Student: The target is a TonB C-terminal domain-containing protein from Hyphomicrobiales. What is the site like where our minibinder sits?

Target sequence: MVNRVLGILVMSAVATTASAGDSLNQYILERAASCWTTPTAMRGISFSADVHVSFTREGHVSAIEVVDVEPQTETFKGLANDFAEALKRCSPYVTEGMNEMNLTLSWPL

Starting binder: MSIKDYTVDTVREMVKKLDDASDIIFVFQLLIDVSGHKKLKELFKEHLGVKESYSEYDIEAEDARKIVLNSLDQV

In silico complex, binder last:
């Protein structure tokens, strides 16, 4: 009597989670920056801003909230709001079906 | 130029050379935030007011320059 032992093939599935959001985020930030006239005095100044943005199905910006800035001062709040206005001005965007996104601006890009 | 380089003297010289009202107001507000200068903060609120963005200041560059230079001369 011949007993066949079936070897179990374990296929290691490498789950690659491609973050399409990183490429989309960078595209949106760079496009918005093209509509943003930065103060000349900002040369050599770094800051960051977290922005929550909503889009229509056509890719127009429907809402923006500046969630945070670093440094957390009135100066950089004002600058982040200027960026948010530039983001609206460069509408529409190709959003790949996203209704909303969290963007982190790290200036300089 | 780092944020620490923003003093009354350096901002005065910058404001003389800047061509845009938004730039002039930006450096003045940055000086106030870095220094914590109470009198300059009061003068900013009195003559310019705090807006949500720099594009909301609807004044000419020369008017902004005059306000800022006069404010700096009071400290």
């Amino acid at each position: 009597m011949v007993n066949r032992v079936l070897g179990i093939l374990v296929m290691s599935a490498v789950a690659t989670t491609a973050s399409a959001g990183d490429s989309l985020n960078q595209y949106i930030l760079e496009r918005a920056a093209s509509c943003w006239t930065t103060p000349t005095a900002m040369r050599g100044i770094s800051f960051s801003a977290d922005v929550h943005v909503s889009f229509t199905r056509e890719g127009h910006v429907s809402a923006i909230e500046v969630v945070d800035v670093e440094p957390q001062t009135e100066t950089f709040k004002g600058l982040a709001n200027d960026f948010a206005e530039a983001l609206k001005r460069c509408s529409p965007y190709v959003t790949e079906g996203m209704n909303e996104m969290n963007l982190t601006l790290s200036w300089p890009l | 130029m780092s944020i620490k380089d923003y003093t009354v003297d350096t901002v005065r010289e910058m404001v003389k050379k800047l061509d845009d009202a938004s730039d002039i107001i930006f450096v003045f507000q940055l000086l106030i935030d870095v220094s914590g200068h109470k009198k300059l903060k009061e003068l900013f609120k009195e003559h310019l007011g705090v807006k949500e963005s720099y594009s909301e200041y609807d004044i000419e560059a020369e008017d902004a320059r005059k306000i800022v230079l006069n404010s700096l001369d009071q400290v």

Tutor: It is mostly helical and spans two stretches of the target, T38 to I45 and T73 to E85. P39, A41, M42, I45, F76 and L79 offer nonpolar surface, while E74, D82 and E85 are acidic. The binder meets it mainly with helix 2 and the loop from E52 to E56. All the structures and binding effects we discuss are computed predictions, not measurements.

Student: The first mutant combines L18Y and E46K. How does it do?

Tutor: Predicted binding is greatly improved, and both changes are kept. In a binder loop, L18 has no lasting contact with the target, whereas the longer tyrosine reaches target A41. Position 46, in helix 3, makes no stable contact as either residue. The added packing is a plausible cause, but the two changes cannot be credited separately.

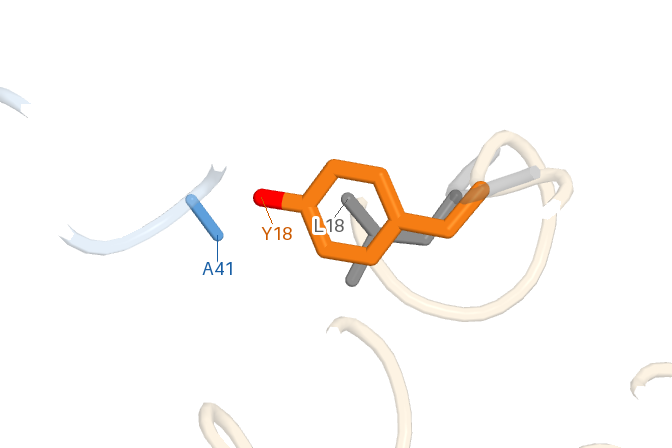
L18Y beside target A41, with the old side chain in gray, the new one in orange and the target in blue. The close-ups each come from a single predicted structure, whose polar contacts are dashed; the discussion ignores those that don't recur across predictions.

Student: What about Q29N, in helix 2?

Tutor: By the score it is far inferior to the best design so far. Binder Q29 lies against target E74 and T75. Asparagine retains the backbone hydrogen bond to T75 but loses the packing on both, probably because it is one carbon shorter. Glutamine stays.

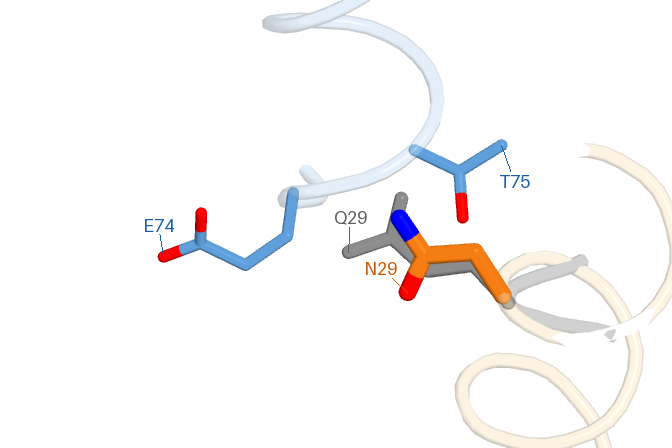
Q29N with target E74 and T75.

Student: And S22A together with V50Q?

Tutor: Predicted binding is improved, so both carry forward. In helix 2, S22 grazes target T38 and P39, while alanine grazes M42. In the loop, V50 rests on target E74, which glutamine only brushes. Elsewhere, binder D23 gains a hydrogen bond to the backbone of target M42, though binder Q29 loses contacts. These mixed shifts do not clearly explain the gain.

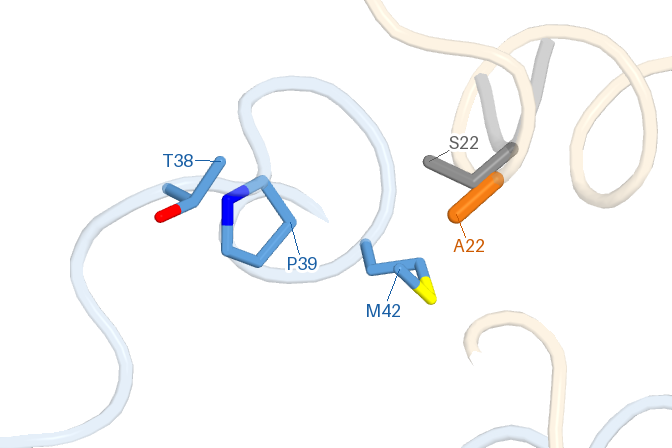
S22A near target T38, P39 and M42.

Student: What does reversing a loop charge with E52K do?

Tutor: This mutant is superior by the score and becomes the best design so far. Either residue bonds to target N81 through its own backbone. With target D82 and E85 in that region, removing a negative charge may ease repulsion. Binder D20 also gains a hydrogen bond to target T38, and binder A22 and F26 settle against target P39.

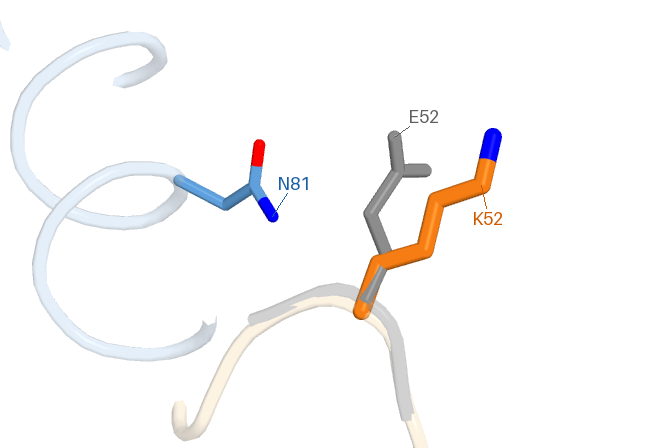
E52K beside target N81.

Student: Suppose Y18L is paired with Y54F.

Tutor: Predicted binding is reduced, and both loop tyrosines stay. Leucine gives up a light touch on target A41. Phenylalanine still lies against target T75, G78 and L79, but it has no hydroxyl to bond with the T75 backbone, and it loses contact with P39. Either change could be responsible.

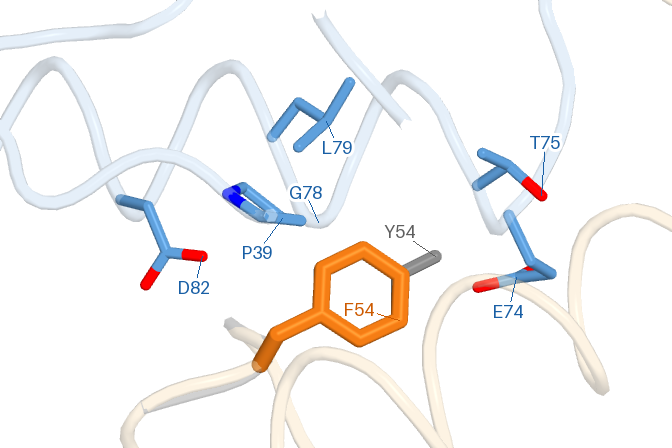
Y54F among target P39, T75, G78, L79 and D82.

Student: How does L30F fare in helix 2?

Tutor: It is inferior by the score and is dropped. The ring meets the same target residues as leucine, I45, T75 and F76, so its bulk brings no new partner. Binder Y6 meanwhile loses its contact with target I45, which may mean that the ring disturbs neighboring packing.

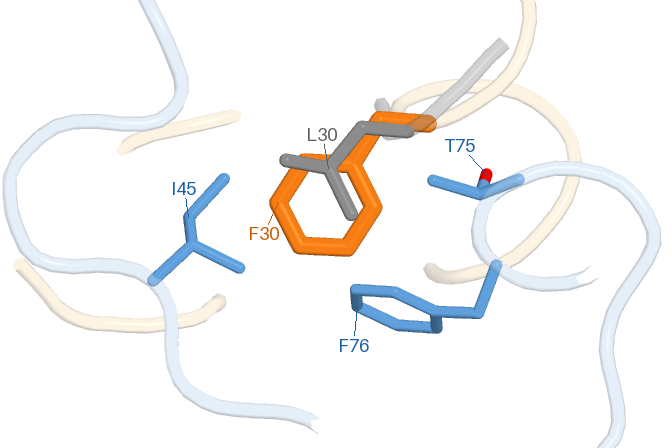
L30F against target I45, T75 and F76.

Student: What happens with E56R?

Tutor: Predicted binding is sharply reduced, so glutamate remains. In the binder loop, E56 sits near the like charge of target E85, and arginine turns that into a salt bridge, which cannot explain the drop. Elsewhere, binder D20, A22 and D23 lose contacts with target T38, P39 and the A41 backbone, respectively. An attractive charge pair may come at a cost to the wider fit.

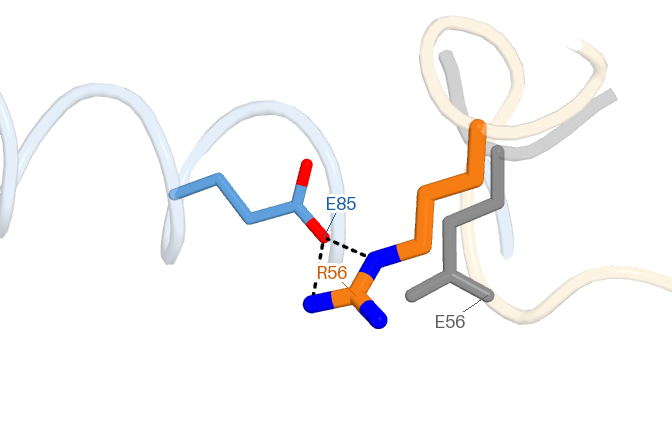
E56R beside target E85.

Student: And S53H, in the same loop?

Tutor: The score rates it far inferior, and it is set aside. Serine fits against target N81 and D82 and hydrogen-bonds to E85. Histidine touches and bonds to D82 but loses the other two partners. A small hydroxyl side chain seems better suited to this polar spot.

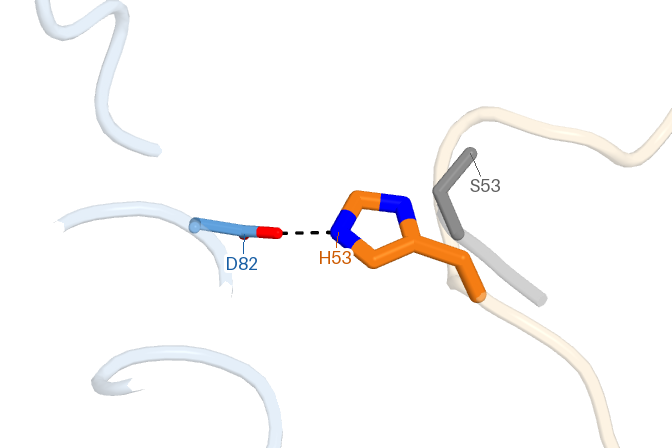
S53H near target D82, with the old binder laid onto the new pose.

Student: What comes of Y6R?

Tutor: Predicted binding is greatly reduced, so tyrosine stays. From its loop, Y6 leans on target I45, whereas arginine finds no steady partner. A flexible, charged side chain is probably a poor substitute for a ring on this nonpolar surface.

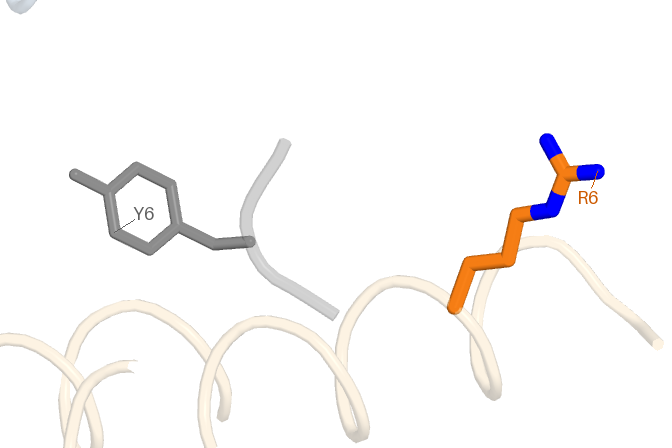
Y6R with the old binder laid onto the new pose and no target residue close enough to be drawn.

Student: How about A22M and V27A, both in helix 2?

Tutor: The pair is inferior by the score and is not kept. Methionine adds target T38 to alanine's contact with P39, while shortening V27 removes a faint touch on target A41. Binder D20 and D23 lose their hydrogen bonds to target T38 and the A41 backbone. The extra packing may not repay those losses, though neither change is isolated.

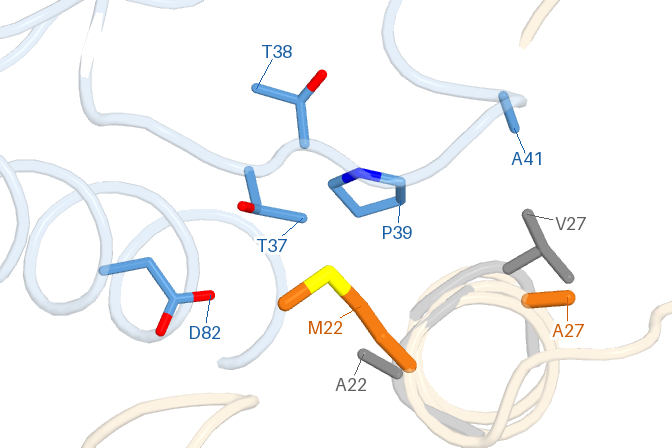
A22M and V27A with target T37, T38, P39, A41 and D82.

Student: What if K52D accompanies Y54F?

Tutor: Predicted binding is strongly reduced, and neither is adopted. Aspartate keeps the backbone bond to target N81 but returns a negative charge to an acidic neighborhood. Phenylalanine again loses target P39 and the bond to the T75 backbone. Both may contribute, as Y54F is not seen alone here either.

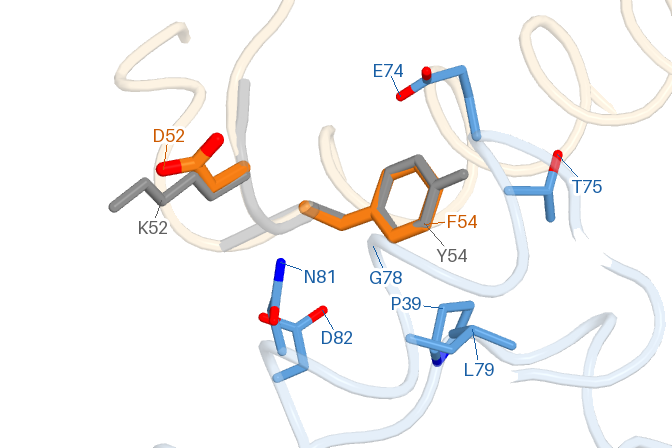
K52D and Y54F with target P39, T75, G78, L79, N81 and D82.

Student: And K52H by itself?

Tutor: Predicted binding is essentially unchanged, so the best design so far keeps lysine. Histidine preserves the backbone bond to target N81 and adds packing and a side-chain hydrogen bond there, while some helix 2 contacts slip away. Since histidine is mostly neutral, avoiding a negative charge here may matter more than supplying a positive one.

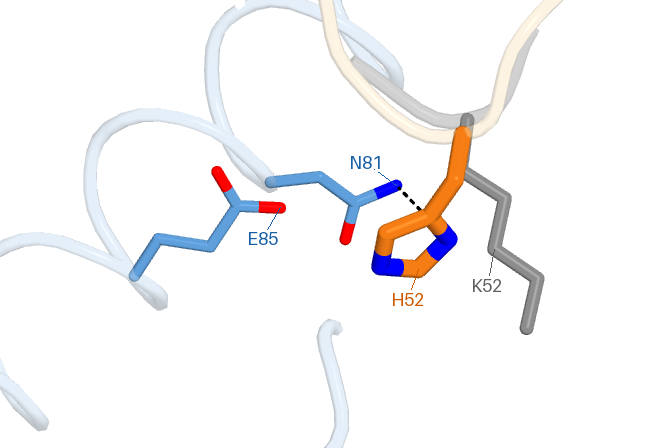
K52H near target N81 and E85.

Student: Back in helix 2, what do D23W and V27L give?

Tutor: A mutant far inferior by the score, which is discarded. Binder D23 hydrogen-bonds to the side chain of target T40 and the backbone of T40 and A41, at the start of a helix, where aspartate is well suited to accept bonds. Tryptophan trades these for packing on target W36 through P39, M42 and L79, and leucine rests on target A41. Broader contact apparently cannot replace that polar anchor, although V27L may share the blame.

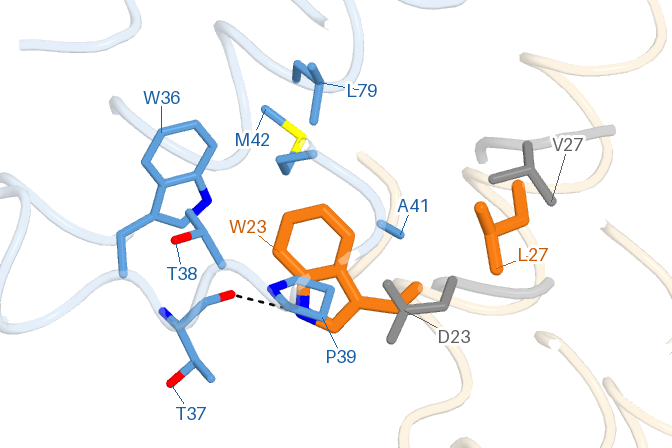
D23W and V27L among target W36, T37, T38, P39, A41, M42 and L79.

Student: What is the result of F26M with S55A?

Tutor: Predicted binding is reduced, and both are left behind. From helix 2, F26 bridges the two stretches of the site, touching target P39, A41, M42, I45, T75 and L79. Methionine misses I45 and T75. In the loop, alanine keeps the backbone bond to target D82 but lacks serine's hydroxyl bonds to D82 and E85. Either loss could matter.

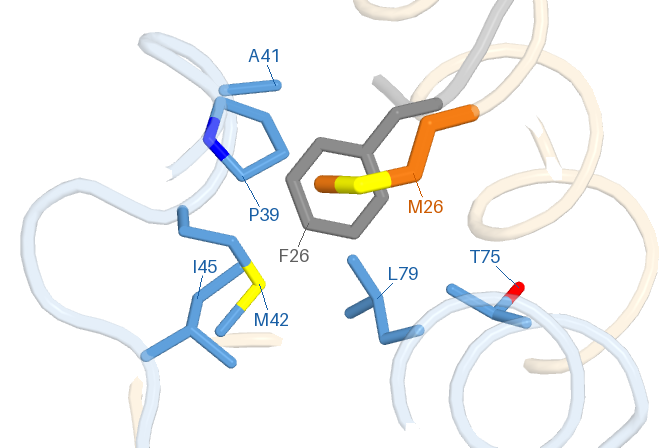
F26M among target P39, A41, M42, I45, T75 and L79.

Student: And F26W with Q29R?

Tutor: By the score this is far inferior, so neither carries forward. Both new side chains keep the target partners of the old ones, so their own contacts do not explain it. Binder D20, A22 and D23 lose contacts around target T38 to A41, perhaps because the larger residues alter how helix 2 sits.

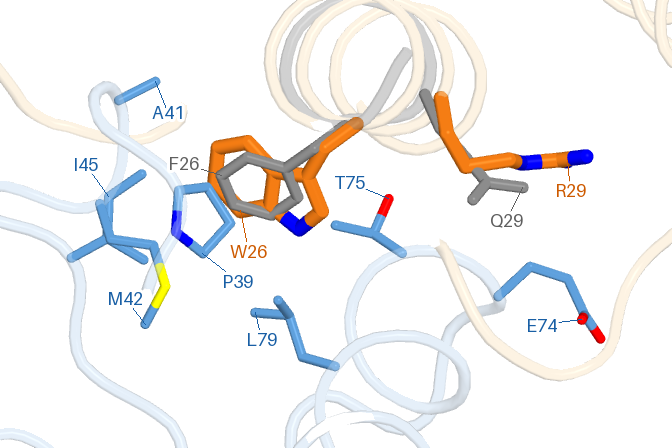
F26W and Q29R with target P39, A41, M42, I45, E74, T75 and L79.

Student: What if F26W comes with S55G instead?

Tutor: Predicted binding is again greatly reduced, and the best design so far stands. The binder shifts on the target, tryptophan lacks phenylalanine's contacts with target M42 and L79, and glycine loses all of serine's bonds to target D82 and E85. A bulkier ring and a looser loop are both plausible causes.

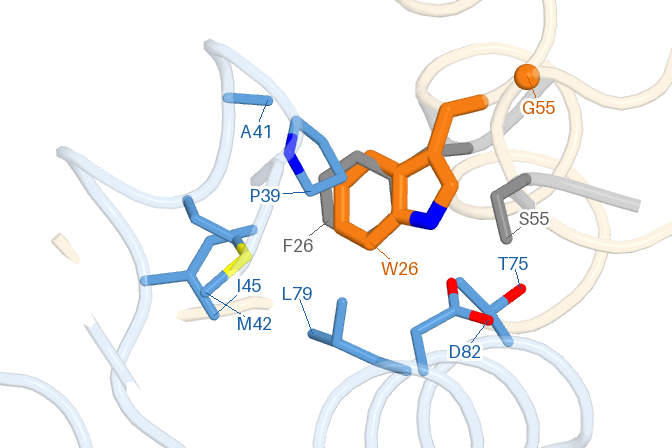
F26W and S55G with target P39, A41, M42, I45, T75, L79 and D82.

Student: How do D20Y and L30Y do together?

Tutor: They are inferior by the score and are not retained. Tyrosine at loop position 20 loses aspartate's hydrogen bond to target T38 and finds nothing in its place. At 30, tyrosine still touches target T75 and F76, but loses I45 and the backbone bond to T75. Alongside L30F, this suggests that leucine fits there better than a ring.

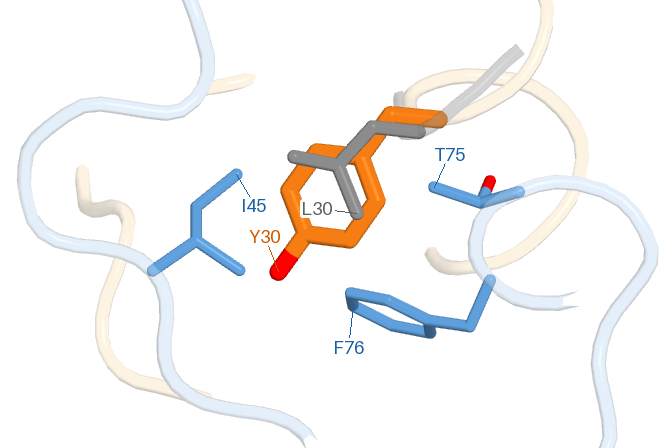
L30Y beside target I45, T75 and F76.

Student: What about A22D?

Tutor: Predicted binding is reduced, so alanine stays. Its methyl group rests on target P39, while aspartate makes no lasting contact, and neighboring binder D20 and D23 lose their bonds to target T38 and the A41 backbone. A carboxylate is probably a poor match for the nonpolar proline ring.

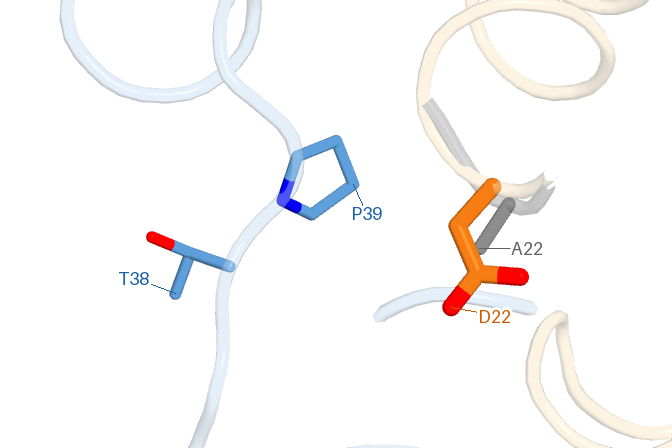
A22D near target T38 and P39.

Student: Which design is best overall?

Tutor: The one carrying L18Y, S22A, E46K, V50Q and E52K. Its predicted binding is greatly improved over the start, and its interface is modelled with confidence.

Final binder: MSIKDYTVDTVREMVKKYDDAADIIFVFQLLIDVSGHKKLKELFKKHLGQKKSYSEYDIEAEDARKIVLNSLDQV

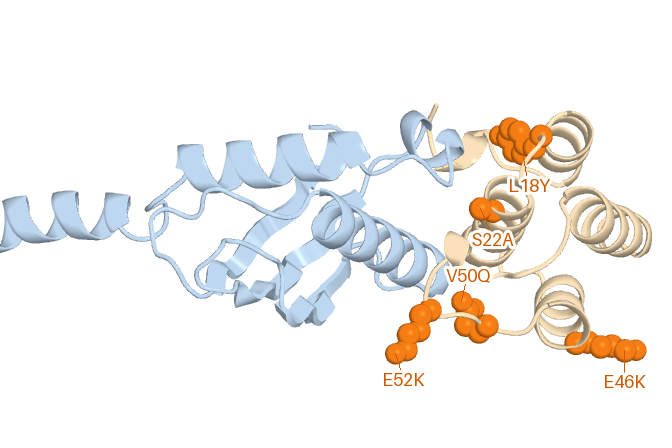
The whole final complex, with the target in pale blue, the binder in pale orange and the side chains that differ from the start as orange spheres.

Student: So what does this target want from a binder?

Tutor: The predictions favor a closely fitted nonpolar center: binder F26 bridging the site, L30 on target I45, T75 and F76, and binder Y6 on target I45. Binder Y54 adds a ring against target G78 and L79 and a hydroxyl for the T75 backbone.

Around that center they favor well-placed polar groups. Binder D23 bonds to target T40 and A41, binder Q29 has the length to reach target E74 and T75, and the small serines at binder 53 and 55 meet target D82 and E85. Binder D20 bonds to target T38, and binder D33 to target T73 and T75, though no mutant tests D33. Alanine suits binder position 22, and lysine or histidine suits 52. Binder Y18, K46 and Q50 come from paired changes and have little or no final contact, so their separate value is uncertain.

The predictions disfavor an acid at binder 22 or 52, a shorter amide at 29, histidine at 53, arginine at 6 or 56, and a ring at 30. Mutants with tryptophan at 23 or 26, or without the hydroxyl at 54 or 55, also fare worse, though always with a second change. A new salt bridge or broader packing is not enough by itself, so judge each change by what it does to the whole modelled interface.